Side-chain swaps in a minibinder against dihydrofolate reductase

The target is dihydrofolate reductase.

Target sequence: MILSLIAAVDDSLGLGFENDLLWKNKEDLAFFKQHTNNKVCIMGRKTYESIGSPLKGRINIVLTSDKTYNPHPNALVRHNLSEVLHEFRNVPELVCIGGEQLYTTLLPLADRLYLTKVHHTFSQVDTHFPTIDEDEWSEYFYKQGTEKSKYKYTFHVYSRKAN

Starting binder sequence: NYYDDGEEMTEEEKRESIRARARFVISADLGLDLSLVKVIFGNLAPDASEEDIREAAERFQRELAADDGTEEEKIEHAEELLYEILEELRQ

Modelled complex:
Amino acid sequence: MILSLIAAVDDSLGLGFENDLLWKNKEDLAFFKQHTNNKVCIMGRKTYESIGSPLKGRINIVLTSDKTYNPHPNALVRHNLSEVLHEFRNVPELVCIGGEQLYTTLLPLADRLYLTKVHHTFSQVDTHFPTIDEDEWSEYFYKQGTEKSKYKYTFHVYSRKAN
Amino acid sequence: NYYDDGEEMTEEEKRESIRARARFVISADLGLDLSLVKVIFGNLAPDASEEDIREAAERFQRELAADDGTEEEKIEHAEELLYEILEELRQ
């Protein structure tokens, strides 16, 4: 199984503010769909509630300690991260789509990173992507954003270096 | 909703989704969790009743549990079975 994280971050690894994205862009949404579509996605409860409904064309796993949480018949609710990793151990790829706590917990185990980098430091940020050790990761895809945007942005895919 | 960039899947997207689910189910292997299979059918046939979804999932699990082929043969079987059951659910 390939364990992947996907996120859009600012120059300070900022993710969001008050349960909302710092920056929204159609090309970024296409990149997100490209790398999550037809895959198994894991997310925290707050991330799920921010999205509002299960992502079409994907298996949506919502991780929460709330044993009564049942937000939608097409969302697969789980309560233990290790159980999810074991249950899905033989799928080609499992993609974590957030939030901050899941990224932090899963980054040491991750094989691949899909990152959109917005070339700006937002002044209001309350969640951050964990620090990335560049010595552990090799970039194999790079693309500059092509749409008109207030901020420049780039797309990156990293694989964990063999040890 | 920002993440809802398409309201309906194209026929190509539906085909790709069925194939991905077939591969996912076979990769999750032996002792398929019925709740997982039900979520798969619920995503692909959102208008079907809960009883029809349950019956579809039970049939799918039962028929694939009997398949002793190679991984790729099981994936093809799962894909064909998904198509067949989904056609029945849409009636």

All structures and binding effects described here are computed, not measured.

The first trial is Y2F, in the binder's opening loop. The starting design, our current lead, cannot be placed reliably on the target, so Tyr2 has no assignable contacts. The Y2F variant is predicted to engage the target about as strongly as the current lead, and is set aside. Phe2 rests against target Leu21, Lys24, Asn25 and Leu29, but removing the hydroxyl brings no evident advantage.

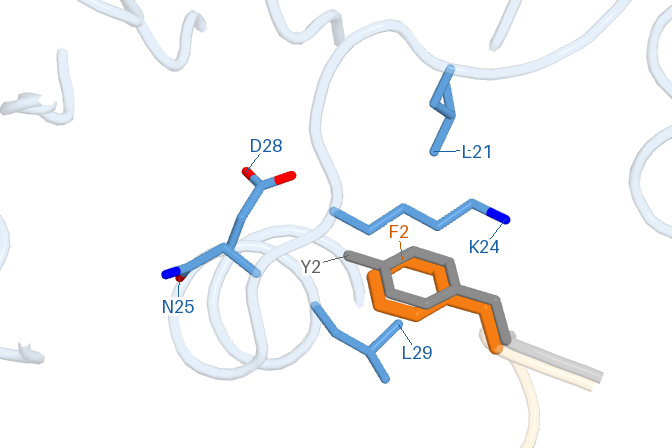
Y2F beside target Leu21, Lys24, Asn25 and Leu29, with the old side chain gray, the new one orange and target residues blue. In every panel, a dashed line is a polar contact in that particular model; the description keeps to bonds found in a majority of the models.

Trial 2 makes R23K in the binder's first helix, where Arg23 likewise has no known partner. Following R23K, the binder is expected to bind about as tightly as the current lead, which stays. Lys23 keeps the positive charge and finds no lasting contact, which may be why little changes.

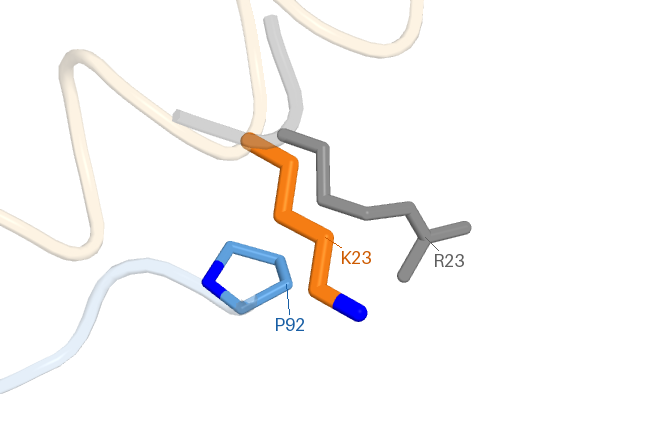
R23K, shown with target Pro92.

Trial 3, Y3V+A20Q, removes a loop aromatic and lengthens a first-helix side chain, neither with established contacts. Computationally, this binder compares unfavorably with the current lead. It still has no settled placement, so contacts cannot explain the loss.

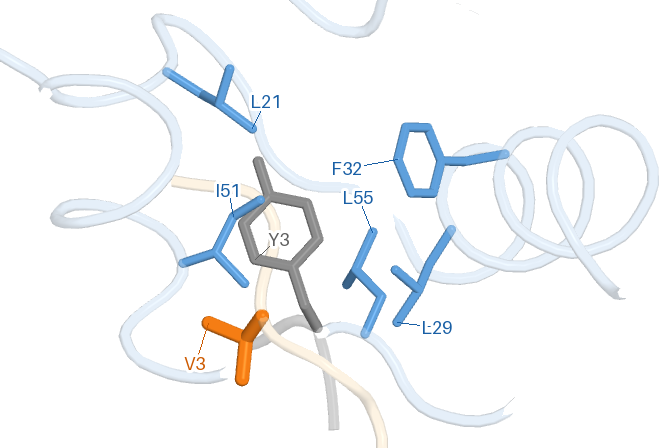
Y3V, shown with target Leu21, Leu29, Phe32, Ile51 and Leu55.

Trial 4, Y2L+E8W, replaces the binder's loop residues Tyr2 and Glu8, whose partners are also undefined. The pair is expected to weaken the complex. No dependable arrangement emerges, and either swap could be responsible.

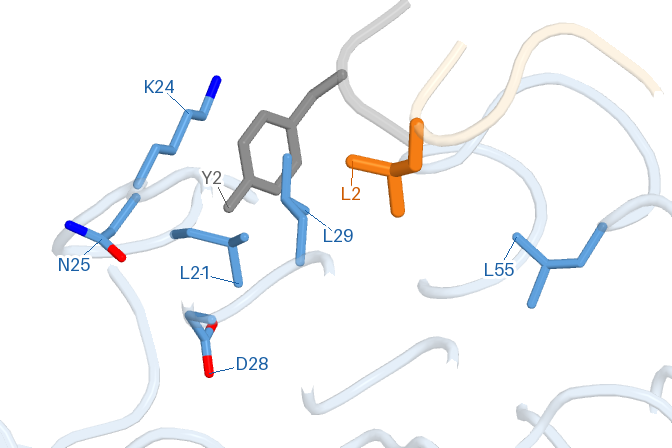
Y2L, shown with target Leu21, Lys24, Asn25 and Leu29.

Trial 5, E16N+L36F, removes a charge from the first helix and enlarges a hydrophobic residue in the second, again with no earlier contacts to consult. The prediction is essentially unaltered binding. Placement remains uncertain, and the starting design is still the current lead.

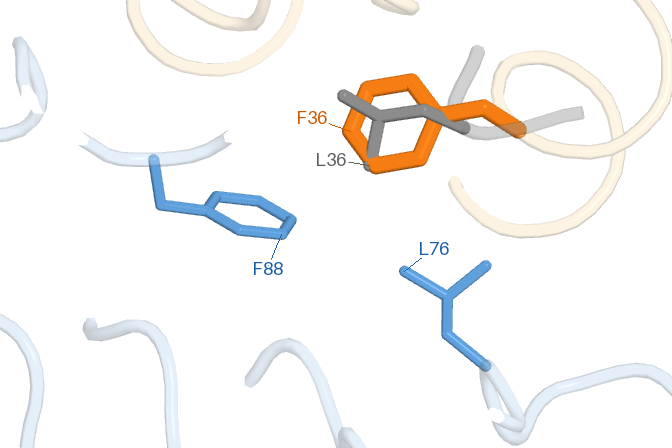
L36F, shown with target Leu76 and Phe88.

Trial 6, S27L+N43Q, changes Ser27 in the first helix and Asn43 in the second, both without assigned partners. The binder bearing these swaps is predicted to far outperform the current lead, and takes its place. It now has a defined position: Leu27 lies against target Asn90 and Val91, while Gln43 hydrogen-bonds to the backbone of target Arg58 and touches Asn74. Leucine plausibly adds nonpolar packing and glutamine extra reach, though this trial cannot divide the credit.

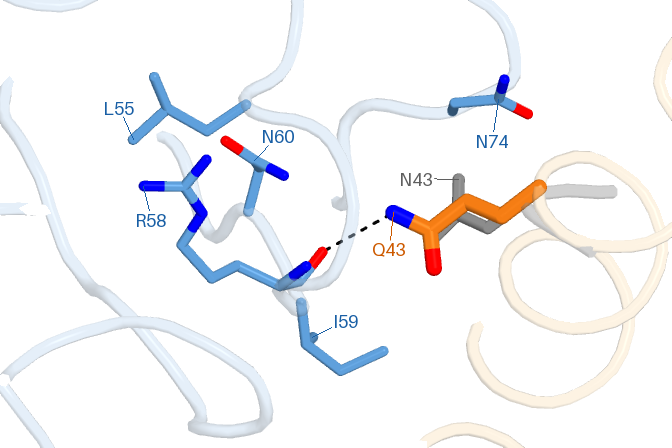
N43Q, shown with target Arg58, Ile59, Asn60 and Asn74.

Trial 7, Q43T, shortens the glutamine that reaches target Arg58 and Asn74. The Q43T variant is predicted to engage the target less strongly than the current lead. Binder Thr43 and Gly42 make backbone hydrogen bonds to target Asn74, but the Arg58 bond is gone, and binder Leu36 leaves target Ile59. Threonine is probably too short to do glutamine's job.

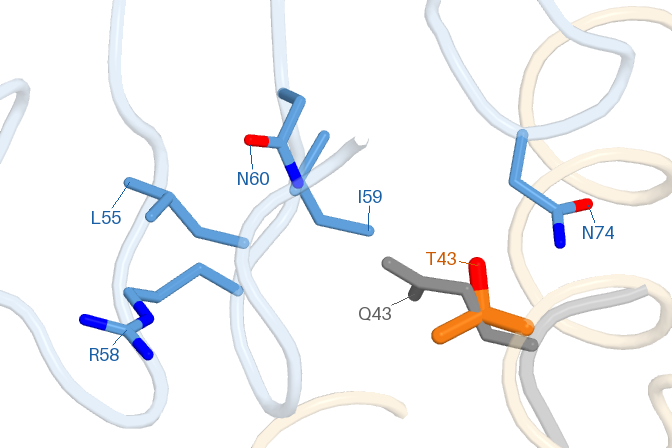
Q43T, shown with target Arg58, Ile59, Asn60 and Asn74.

Trial 8 is Y2L+S17Y. Binder Tyr2 now lies against target Leu21, Lys24 and Leu29 and hydrogen-bonds to the Asn25 backbone, while Ser17, in the first helix, only grazes target Asn38. Following these swaps, the binder is expected to bind less tightly. Leu2 retains only target Lys24, and Tyr17 meets target Gly57. Salt bridges to target Lys56 and Lys33 pass from binder Asp4 and Asp5 to Glu13. Losing the broad ring at position 2 may be costly, but Y2L has not been tested alone.

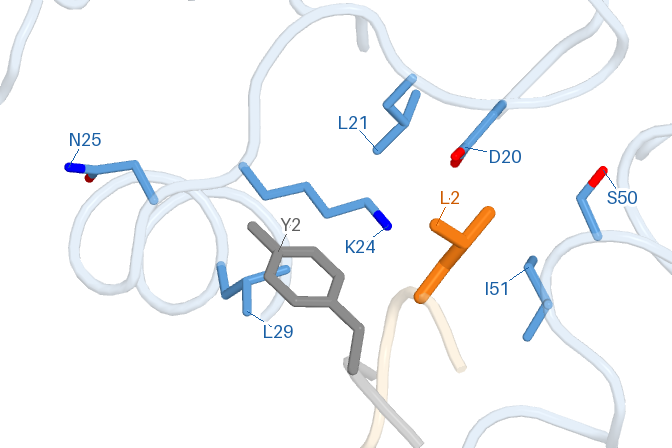
Y2L, shown with target Leu21, Lys24, Asn25, Leu29 and Ile51.

Trial 9 is E16P+Q43K. Binder Glu16 brushes target Asn38, and Gln43 bonds to the target's Arg58 backbone. Computationally, this binder compares very unfavorably with the current lead, and it can no longer be positioned reliably. Proline may disrupt the first helix, and lysine replaces a neutral amide with a charge near a basic target loop. Either could do the damage.

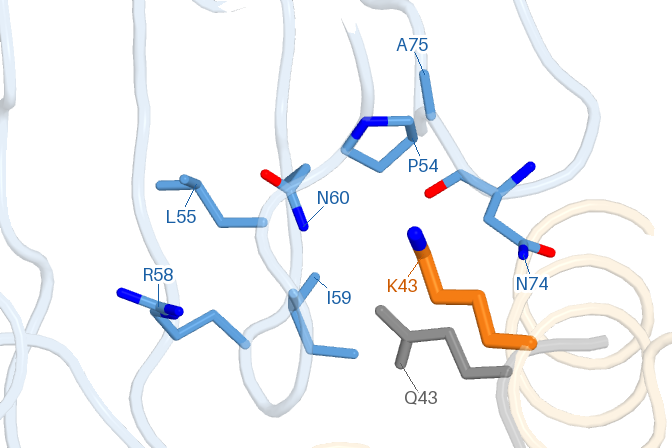
Q43K overlaid on the earlier design's pose, with target Leu55, Arg58, Ile59 and Asn74.

Trial 10, R21Y, replaces a first-helix arginine that leans on target Gly57. The binder bearing R21Y is predicted to outperform the current lead by a wide margin, and the swap is carried forward. Tyr21 hydrogen-bonds to the backbones of target Gly57 and Arg58 and packs against Ile59. The binder's opening loop also adjusts: Asp4 bonds to target Ser53, and Glu7 and Met9 engage target Lys56, although Asp5 loses its salt bridge to target Lys33. Tyrosine seems to suit a spot where exposed backbone adjoins a hydrophobic side chain, since it offers both a hydroxyl and a ring.

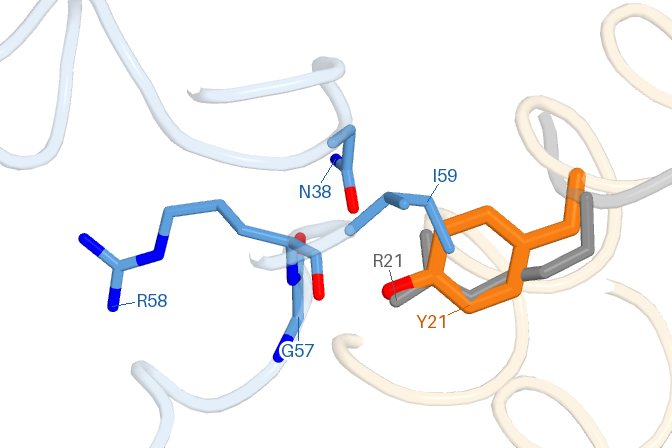
R21Y, shown with target Asn38, Gly57, Arg58 and Ile59.

Trial 11, V39Q+I40V, alters the second helix, where Val39 sits against target Asn74 and Leu76 and Ile40 skims target Ile59. The pair is expected to weaken the complex greatly. Gln39 touches target Ile59 and Asn74 and bonds to the Asn60 backbone, but gives up Leu76; Val40 remains marginal. Binder Tyr21 also loses its bond to target Gly57. The new polar contact apparently cannot repay these losses, though neither swap is isolated.

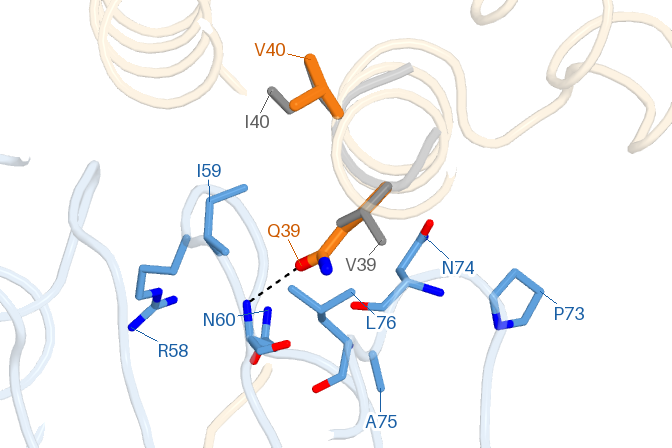
V39Q+I40V, shown with target Ile59, Asn60, Asn74 and Leu76.

Trial 12, F24W, enlarges a first-helix ring that contacts target Asn38, Lys39, Val40, Ile59, Val91 and Pro92. The prediction is severely impaired binding relative to the current lead. Trp24 loses target Val91 and Pro92, and binder Asp4, Met9 and Ala20 lose contacts too, despite new hydrogen bonds from Gly42 and Gln43. The bulkier ring probably forces the binder to sit differently.

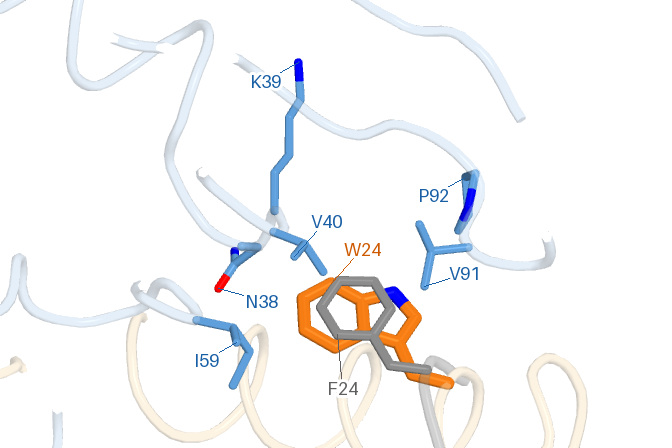
F24W, shown with target Asn38, Lys39, Val40, Ile59, Val91 and Pro92.

Trial 13, L36R, replaces the second-helix leucine resting on target Ile59. Following L36R, the binder is expected to bind far less tightly than the current lead. No reliable placement survives, plausibly because a long, charged side chain is hard to bury against a hydrophobic surface.

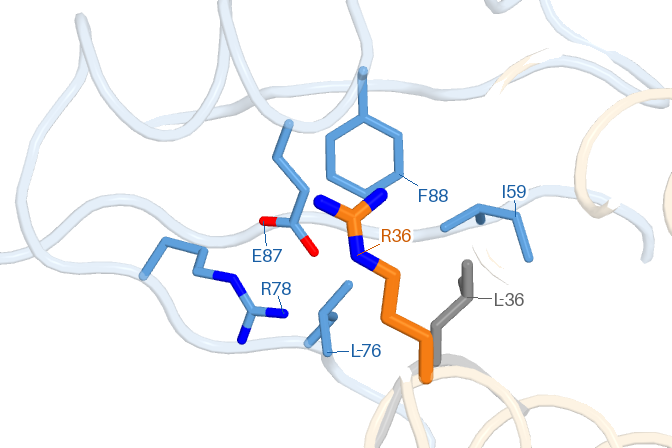
L36R overlaid on the earlier design's pose, with target Ile59, Leu76, Arg78 and Phe88.

Trial 14, V39M, changes only the valine beside target Asn74 and Leu76. Computationally, this binder compares unfavorably with the current lead. Met39 keeps both partners, yet binder Tyr21 again loses its bond to target Gly57. Together with the Gln39 variant, this suggests that longer side chains here disturb the neighboring fit, even when nonpolar.

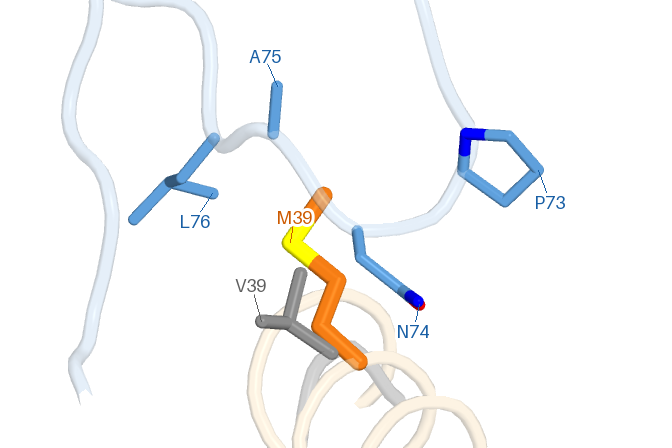
V39M, shown with target Pro73, Asn74, Ala75 and Leu76.

Trial 15, F24I, returns to the phenylalanine spanning target Asn38 to Val40, Ile59, Val91 and Pro92. The swap is expected to strengthen the complex, and this variant becomes the current lead. Ile24 packs against target Val40 alone, so its direct contacts do not explain the gain. With isoleucine ahead of phenylalanine and tryptophan far behind, a smaller side chain may let the helix settle more comfortably.

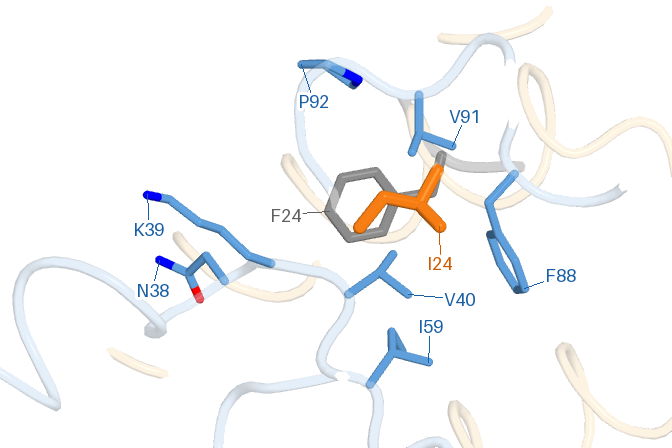
F24I, shown with target Asn38, Val40, Ile59, Phe88 and Val91.

The best design overall carries R21Y+F24I+S27L+N43Q. It has a confidently modelled interface and is predicted to bind far better than the starting design.

Final binder sequence: NYYDDGEEMTEEEKRESIRAYARIVILADLGLDLSLVKVIFGQLAPDASEEDIREAAERFQRELAADDGTEEEKIEHAEELLYEILEELRQ

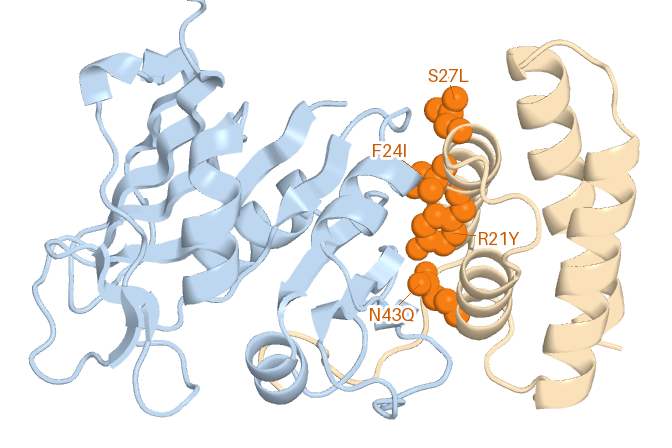
The final complex, with the target pale blue, the binder pale orange and side chains that differ from the start as orange spheres.

For this target, the predictions favor hydrogen bonds to the exposed backbone of Gly57 and Arg58, backed by modestly sized hydrophobic packing. Binder Tyr21 and Gln43 supply those bonds, with tyrosine preferred over arginine at 21 and glutamine over threonine at 43. For packing, they favor binder Ile24 on target Val40, Leu36 on target Ile59 and Leu76, and Val39 on target Asn74 and Leu76. Binder Leu27 extends this surface to target Asn90 and Val91, though its separate contribution is untested.

The favored design also keeps aromatic Tyr2 and Tyr3 against the target patch around Leu29, and acidic Asp4, Glu13 and Asp33 opposite target Lys56, Lys33 and Arg78, respectively. The predictions discourage extra bulk at binder position 24, arginine at 36 and longer side chains at 39. Above all, they favor side chains that fit without disturbing their neighbors, even when those side chains touch less of the target.